Client: What surface of the target does this antibody Fv cover?

Consultant: It covers a patch of endopeptidase La from Actinomycetes, where a short strand and neighbouring helices mix acidic and hydrophobic side chains. Every structure and outcome we discuss is a computational prediction, with no measurement behind it.

Client: The target sequence is: MHIHFPAGAVPKDGPSAGVTMTTALASLLSGRQVRTDVAMTGEVSLTGRVLPIGGVKQKLLAAHRAGITTVVIPKRNEPDLDDVPAEILEKLEIHPVTDVRQVLEIALSSADVPVTAAA

The starting design is: VH: QVQLQQWGAGLLKPSETLSLTCAVYGGFVRRISWSWIRQPPGKGLEWIGEIDNFLKTNYNPSLKSRVTMSVDTSKNQFSLKVSSVTAADTAVYFCARHLLPGHAMNVWGKGTTVTVSS VL: QSVLTQPPSASGTPGQRVSISCSGSSSNIGDNRVWWYQQLPGTAPKLLIFNNNNRPSGVPDRFSGSKSGTSASLAISGLRSEDEADYYCAAYDKSLKAIVFGTGTKVTVL

Predicted structure:
Amino acid sequence: MHIHFPAGAVPKDGPSAGVTMTTALASLLSGRQVRTDVAMTGEVSLTGRVLPIGGVKQKLLAAHRAGITTVVIPKRNEPDLDDVPAEILEKLEIHPVTDVRQVLEIALSSADVPVTAAA
Amino acid sequence: QVQLQQWGAGLLKPSETLSLTCAVYGGFVRRISWSWIRQPPGKGLEWIGEIDNFLKTNYNPSLKSRVTMSVDTSKNQFSLKVSSVTAADTAVYFCARHLLPGHAMNVWGKGTTVTVSS
Amino acid sequence: QSVLTQPPSASGTPGQRVSISCSGSSSNIGDNRVWWYQQLPGTAPKLLIFNNNNRPSGVPDRFSGSKSGTSASLAISGLRSEDEADYYCAAYDKSLKAIVFGTGTKVTVL
């Protein structure tokens, strides 16, 4: 993993990691597993904001073809959904997010994973 | 795919609290946003409020002081309470699932008739 | 009362085209996507159009939507008796921070 630590006293806020890499790190540190039924895209700033990316339509189509039903996208990419076919939008649970904590809440398993009788 | 089943008390007296519940089947209550909508007899639709998958609520300003929405994750349900009801709260109440948070409601419950006596 | 205004009624004969207008403002239709709902008598509303002109699965292509400025329109081509229903436009209003519905239009098939 390649990590950048900007220097200086003035706060800087720009892309520092992808949501996928950030989620993987949070999974490792918390011991919570990443959900296998979630696709995610976006960049995370140093202050934890989720920033827009290109190619959201293509990424949603690829997730759909892979049988993934839950997708996390940057809120600022929400207008790009206008180009996605209606039948795909209906089948996807799409979460437009602004903050990395929202990504983690969706993408990581619950800390209190329910114990099922039939497991 | 997603189906909603709703219930609650249908006859209330003025000043009582309306309480309705909506159960979610074929989906998870914590993974999308949900709304309550009402329709007085012979009249149009009025949006009451929405609760999202982060438990943030947004209520119609005309009702905000009297409305509470909540989620019961363990039962996969969400609920509406409207306090201090009057005859003006007589309506059919619907629960609904949003296609996207803050966007169109694409799955609706069948409705619950609530009558507030005069 | 309502932020979105629709004509109270519209009518046509089978096979005709009926259009329903929805008039709003810059804070709702102007800046936001428009949805349309069909409500058959005694039933819950059904999503008919979203994102201005997108049809959900199962909605016939004779239903179409459009948006221009602060107004939207629903068109029903090839009118059929089963289209007799109430129709509502809807949108998010950023000034109210609320979803608003149109006043509703009763479509009658003559």
């Amino acid at each position: 993993m390649h990590i950048h630590f900007p220097a200086g006293a003035v706060p800087k806020d720009g892309p520092s990691a992808g949501v996928t890499m950030t989620t993987a790190l949070a999974s490792l540190l918390s011991g919570r597993q990443v959900r296998t039924d979630v696709a995610m895209t976006g960049e995370v700033s140093l202050t934890g904001r989720v920033l827009p990316i290109g190619g959201v339509k293509q990424k949603l189509l690829a997730a759909h073809r892979a049988g993934i039903t839950t997708v996390v996208i940057p809120k600022r990419n929400e207008p790009d959904l206008d180009d996605v076919p209606a039948e795909i939008l209906e089948k996807l649970e799409i979460h437009p997010v602004t903050d990395v904590r929202q990504v983690l809440e969706i993408a990581l398993s619950s800390a209190d994973v329910p114990v099922t009788a039939a497991a | 795919q997603v189906q909603l089943q709703q219930w609650g008390a249908g006859l209330l007296k003025p000043s009582e609290t309306l309480s309705l519940t909506c159960a979610v089947y074929g989906g998870f209550v914590r993974r999308i946003s949900w709304s309550w909508i009402r329709q007085p007899p012979g009249k149009g639709l009025e949006w009451i409020g929405e609760i999202d998958n982060f438990l943030k609520t947004n209520y119609n300003p005309s009702l905000k002081s009297r409305v509470t929405m909540s989620v019961d994750t363990s039962k996969n349900q969400f609920s509406l309470k409207v306090s201090s009801v009057t005859a003006a709260d007589t309506a059919v109440y619907f629960c609904a699932r949003h296609l996207l948070p803050g966007h169109a409601m694409n799955v609706w419950g069948k409705g619950t008739t609530v009558t507030v006596s005069s | 009362q309502s932020v979105l205004t629709q004509p109270p009624s519209a009518s046509g004969t089978p096979g005709q085209r009926v259009s329903i207008s929805c008039s709003g403002s810059s804070s709702n239709i102007g800046d936001n996507r428009v949805w349309w709902y069909q409500q058959l008598p005694g039933t819950a509303p059904k999503l008919l159009i979203f994102n201005n002109n997108n049809r959900p699965s199962g909605v016939p292509d004779r239903f179409s939507g459009s948006k221009s400025g602060t107004s939207a329109s629903l068109a029903i081509s090839g009118l059929r008796s089963e289209d007799e229903a109430d129709y509502y436009c809807a949108a998010y209003d950023k000034s109210l921070k609320a979803i608003v519905f149109g006043t509703g239009t009763k479509v009658t098939v003559l």

How do we refer to residues?

Consultant: HC and LC mark the binder's heavy and light chains, and unmarked residues are the target's. Numbering runs sequentially along each chain.

Client: The first round is HC Asn53→Leu/Leu99→Ile. What happens?

Consultant: It ranks worse, so the start remains the working design. HC Asn53 in CDR-H2 hydrogen-bonds to His95, while HC Leu99 in CDR-H3 grazes Leu89 and Glu90. The variant cannot be placed reliably on the target, and neither replacement can be blamed alone.

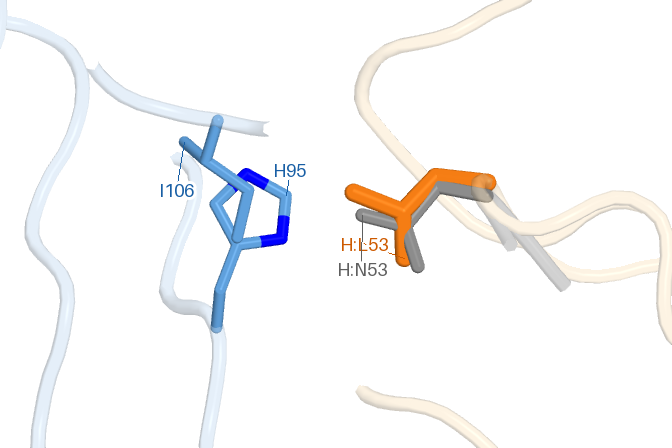
HC Asn53→Leu is shown near His95 and Ile106, with the old side chain gray, the new one orange and target residues blue. Dashes in these pictures mark polar contacts in a single prediction; the text goes by what most predictions agree on, which may be fewer bonds.

Client: What about HC Ile32→Arg, in CDR-H1?

Consultant: It is predicted to improve binding and is kept. Both side chains rest against Glu93. A positive charge plausibly suits that acidic neighbour, although no salt bridge appears. Elsewhere, HC Leu99 settles against Glu90, and HC Pro101 loses contact with Pro96.

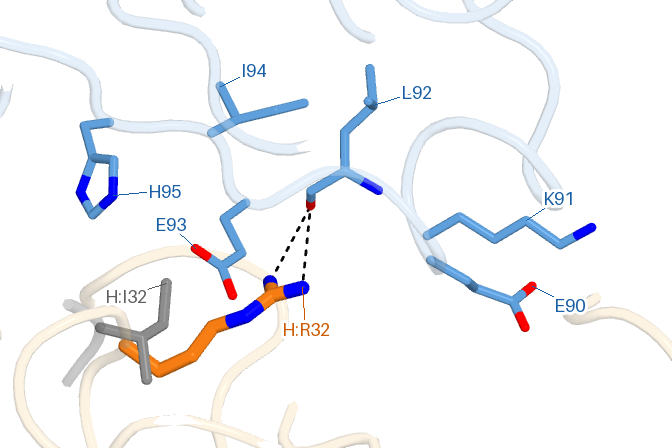
HC Ile32→Arg is shown with the target stretch from Glu90 to His95.

Client: And HC Leu99→Asn?

Consultant: Computed binding goes down sharply, so leucine stays. It lies against Glu90 in the working design, whereas the asparagine variant has no dependable bound arrangement. This part of CDR-H3 may need a nonpolar side chain, for contact or for loop shape.

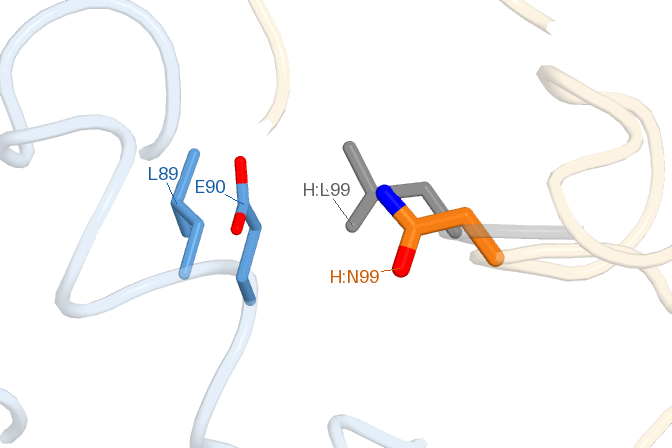
HC Leu99→Asn is shown beside Leu89 and Glu90.

Client: How does LC Pro56→His fare?

Consultant: It is predicted to be tolerated, without gain, and is not adopted. This CDR-L2 proline only brushes Glu90. Histidine makes fuller contact, which apparently adds little.

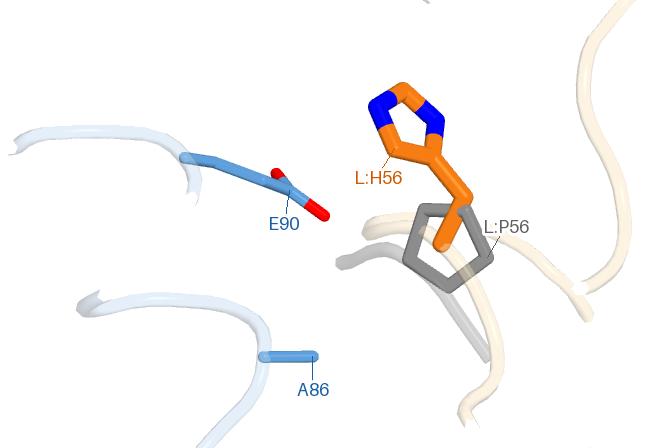
LC Pro56→His is shown with Ala86 and Glu90.

Client: What does HC Asn53→Val do?

Consultant: It scores above the working design and replaces it. Valine gives up the hydrogen bond to His95 but still sits against that residue, suggesting that a compact nonpolar fit matters more here. HC Pro101 also regains Pro96, and LC Arg33 forms a salt bridge with Glu78.

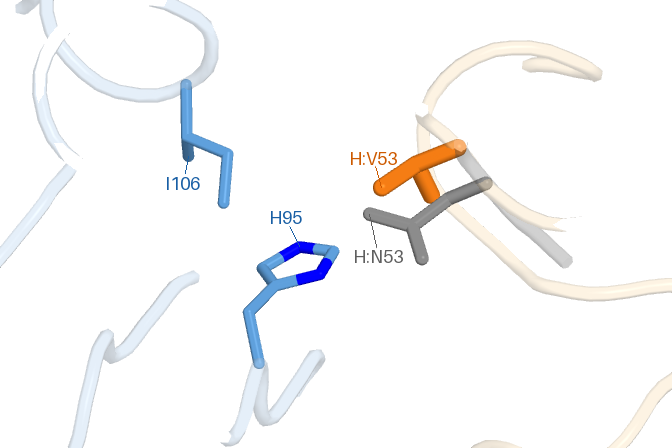
HC Asn53→Val is shown with His95 and Ile106.

Client: And HC Val53→Pro, at the same position?

Consultant: That is predicted to impair binding, so valine remains. Proline still touches His95, and HC Arg31 even gains a backbone hydrogen bond to it. The contacts don't explain the decline; proline's rigid ring may constrain CDR-H2 unfavorably.

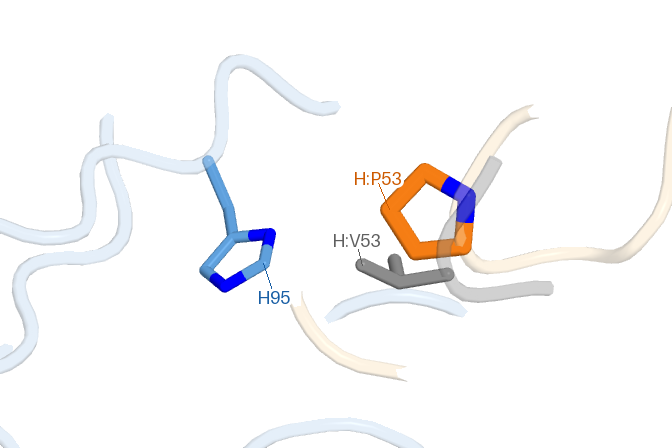
HC Val53→Pro is shown next to His95.

Client: What comes of HC Phe54→His?

Consultant: It ranks far worse and is dropped. The CDR-H2 phenylalanine lies across Gln102, Glu105 and Ile106 on a helix, and with histidine the complex is too uncertain to interpret. A smaller, more polar ring probably covers that surface less well.

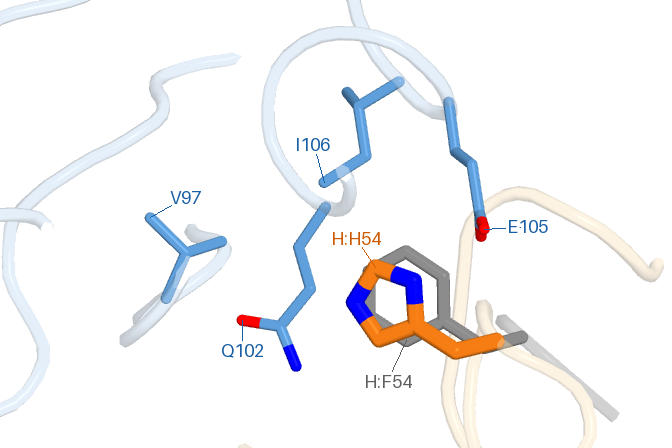
HC Phe54→His is shown with Val97, Gln102, Glu105 and Ile106.

Client: How about HC Phe28→Trp, in CDR-H1?

Consultant: Computed binding is about unchanged, and phenylalanine stays. Contact shifts along the target's C-terminal stretch, from Pro114 and Thr116 to Val113 and Pro114. The larger ring seems to make an even trade.

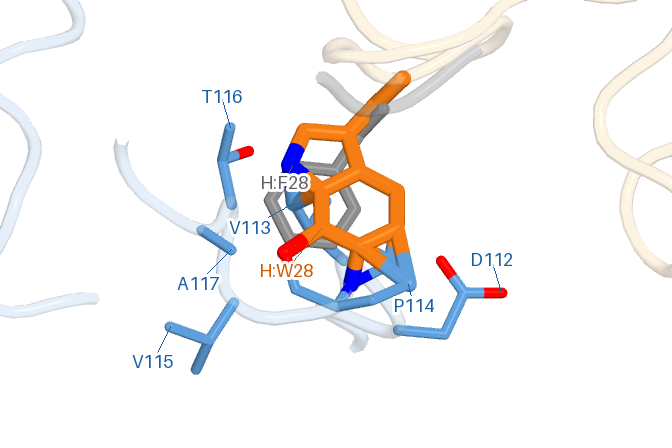
HC Phe28→Trp is shown along the target segment from Asp112 to Ala117.

Client: This round combines HC Gly27→Ala/LC Phe50→His. What is the result?

Consultant: The pair scores below the working design and is set aside. HC position 27 has no lasting target contact either way. LC Phe50, a framework residue, leans on Ala86 and Leu89, which histidine only skims. HC Leu99 picks up Leu89, but LC Arg33 loses its bridge to Glu78. Reduced hydrophobic contact is a plausible cause, though removing the flexible glycine could also matter.

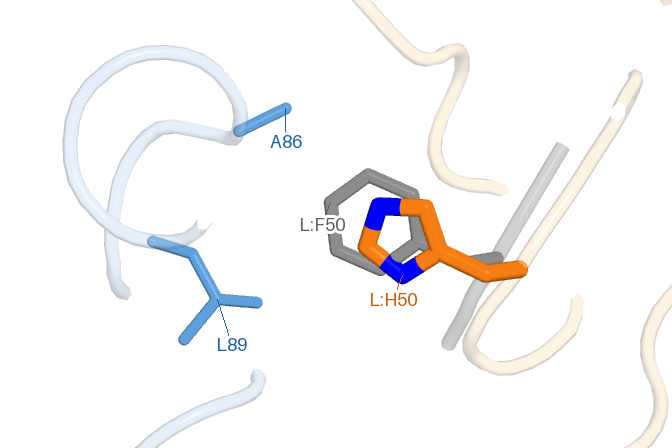
LC Phe50→His is shown with Ala86 and Leu89.

Client: And HC Phe28→Tyr/LC Pro56→Leu?

Consultant: They rank about level with the working design, so neither is carried forward. Tyrosine keeps Pro114 and exchanges Thr116 for Asp112 and Val113, while HC Arg31 gains a salt bridge to Asp112. Leucine meets Glu90 more fully than proline does. Added contacts need not raise predicted affinity.

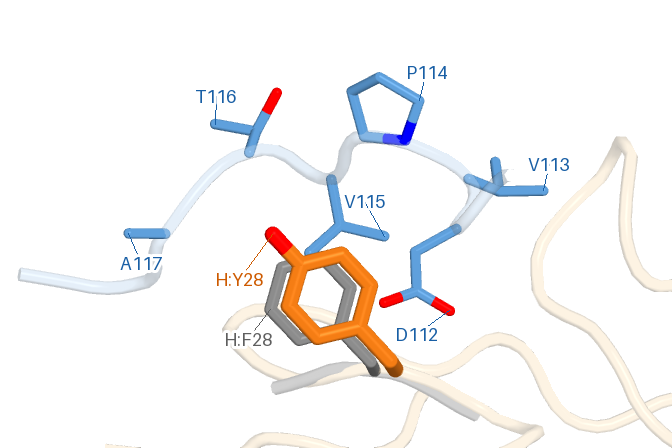
HC Phe28→Tyr is shown with target residues Asp112 through Ala117.

Client: What happens with LC Asn54→Lys?

Consultant: Computed binding goes up, and lysine joins the working design. The CDR-L2 asparagine hardly reaches Asp82 and Val84. Lysine hydrogen-bonds to the backbone of both and lies along Asp82, Ala86 and Leu89. Its length probably lets the amine reach backbone carbonyls while its carbon chain covers nonpolar surface.

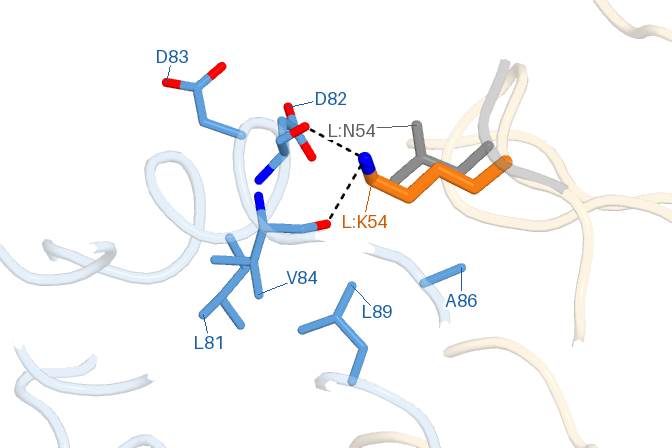
LC Asn54→Lys is shown with Asp82, Val84, Ala86 and Leu89.

Client: What about LC Asn32→Thr/Asn51→Arg?

Consultant: Together they are predicted to be advantageous, and both are kept. LC position 32, in CDR-L1, makes no stable target contact before or after. In CDR-L2, LC Asn51 only grazes Leu81, Asp82 and Leu89, whereas arginine forms a salt bridge with Asp82, rests on Leu81 and hydrogen-bonds to the Glu78 backbone. LC Arg33 trades its bonds to Glu78 for contact with Pro79, and HC His103 moves against Glu78. The new arginine looks the likelier contributor, but this round doesn't separate the two.

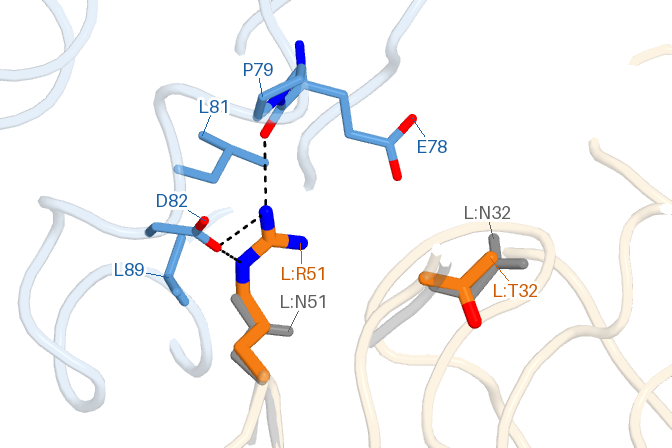
LC Asn32→Thr/Asn51→Arg is shown with Glu78, Pro79, Leu81, Asp82 and Leu89.

Client: How does HC Phe54→His/LC Pro56→His compare?

Consultant: It is predicted to be damaging, and the working design stands. HC His54 retains phenylalanine's helix contacts and adds a hydrogen bond to Glu105, while LC His56 touches and hydrogen-bonds to Glu90. Other packing is gained at Ile106, Pro96 and Glu90, though HC His103 eases off Glu78. The contacts alone don't account for the drop. The earlier single replacements point toward HC position 54, where a hydrogen bond may not repay the cost of burying a polar ring.

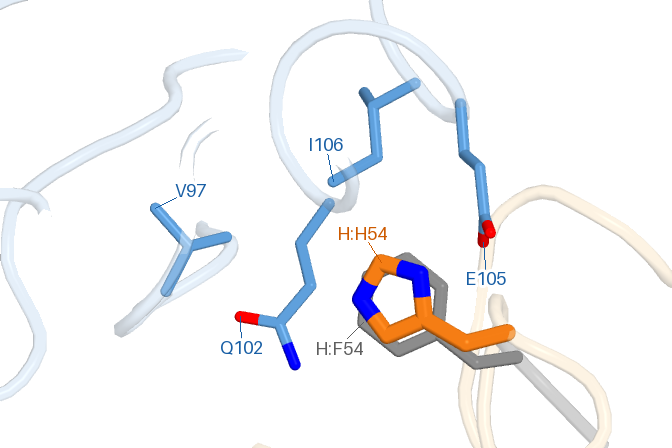
HC Phe54→His is shown among Val97, Gln102, Glu105 and Ile106.

Client: And HC Arg30→His/Leu100→Trp?

Consultant: The variant scores about the same and is not taken up. In CDR-H1, histidine loses the salt bridge that HC Arg30 makes with Glu105. In CDR-H3, tryptophan keeps leucine's contacts with Leu81, Ile94 and Pro96, reaches Leu89 and hydrogen-bonds to Glu78. Meanwhile HC His103 lets go of Glu78, and LC Arg33 of Pro79. Gains and losses may cancel.

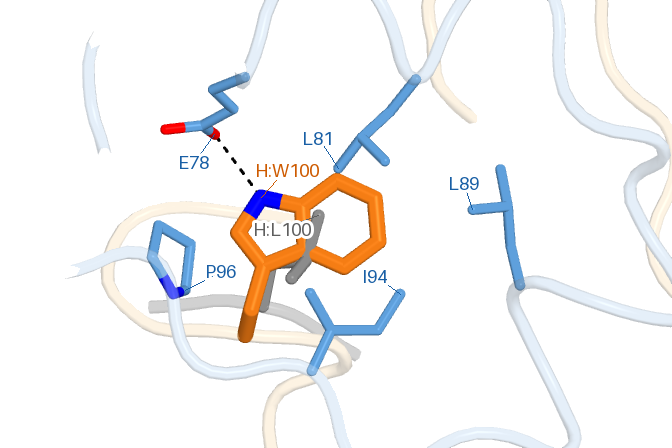
HC Leu100→Trp is shown with Glu78, Leu81, Leu89, Ile94 and Pro96.

Client: What does LC Arg51→Trp do?

Consultant: Predicted binding holds roughly steady, and arginine stays. Tryptophan lacks the Asp82 salt bridge and the bond to the Glu78 backbone, but it covers Glu78, Leu81 and Asp82 and hydrogen-bonds to Asp82. LC Phe50 gains Glu90 as HC Leu100 loses Leu81. This suggests that a large hydrogen-bond donor can serve here without a charge.

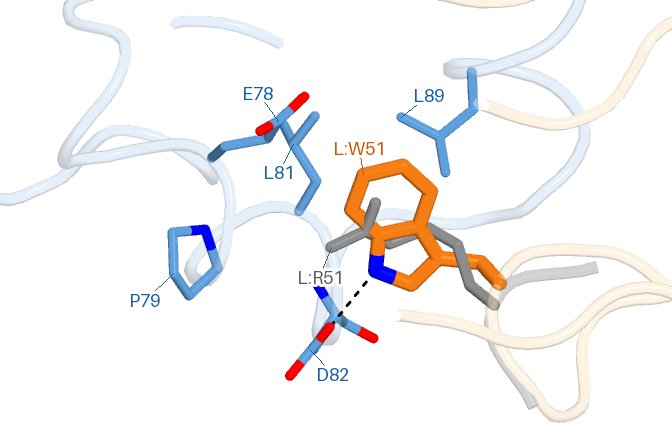
LC Arg51→Trp is shown with Glu78, Pro79, Leu81, Asp82 and Leu89.

Client: Which design is best overall?

Consultant: It is the one carrying HC Ile32→Arg/Asn53→Val and LC Asn32→Thr/Asn51→Arg/Asn54→Lys. It ranks far better than the start, and its interface is modelled with confidence.

Its sequence is: VH: QVQLQQWGAGLLKPSETLSLTCAVYGGFVRRRSWSWIRQPPGKGLEWIGEIDVFLKTNYNPSLKSRVTMSVDTSKNQFSLKVSSVTAADTAVYFCARHLLPGHAMNVWGKGTTVTVSS VL: QSVLTQPPSASGTPGQRVSISCSGSSSNIGDTRVWWYQQLPGTAPKLLIFRNNKRPSGVPDRFSGSKSGTSASLAISGLRSEDEADYYCAAYDKSLKAIVFGTGTKVTVL

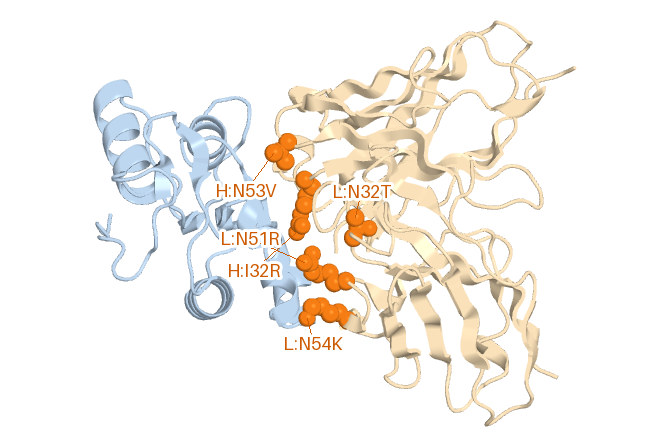
The whole final complex is shown with the target pale blue, the binder pale orange and side chains that differ from the start as orange spheres.

Client: So what does this target want from a binder?

Consultant: The predictions favor long, mostly positive side chains facing its acidic surface. These include HC Arg32 beside Glu93, LC Lys54 reaching the backbone of Asp82 and Val84, and LC Arg33 and LC Arg51 pairing with Asp82, though tryptophan does about as well at LC position 51. HC His103 and LC Ser57 supply modelled hydrogen bonds to Glu78 and Glu90, but no round varies them.

They also favor nonpolar contacts: compact HC Val53 on His95, aromatic HC Phe54 on the helix bearing Ile106, HC Leu99 by Glu90, a bulky hydrophobe at HC position 100 over Leu81, Ile94 and Pro96, and LC Phe50 on Ala86 and Leu89.

They disfavor histidine at HC position 54, asparagine at HC position 99, proline at HC position 53 and, less certainly, histidine at LC position 50. The alternatives tried at HC position 28 and LC position 56 bring no predicted gain.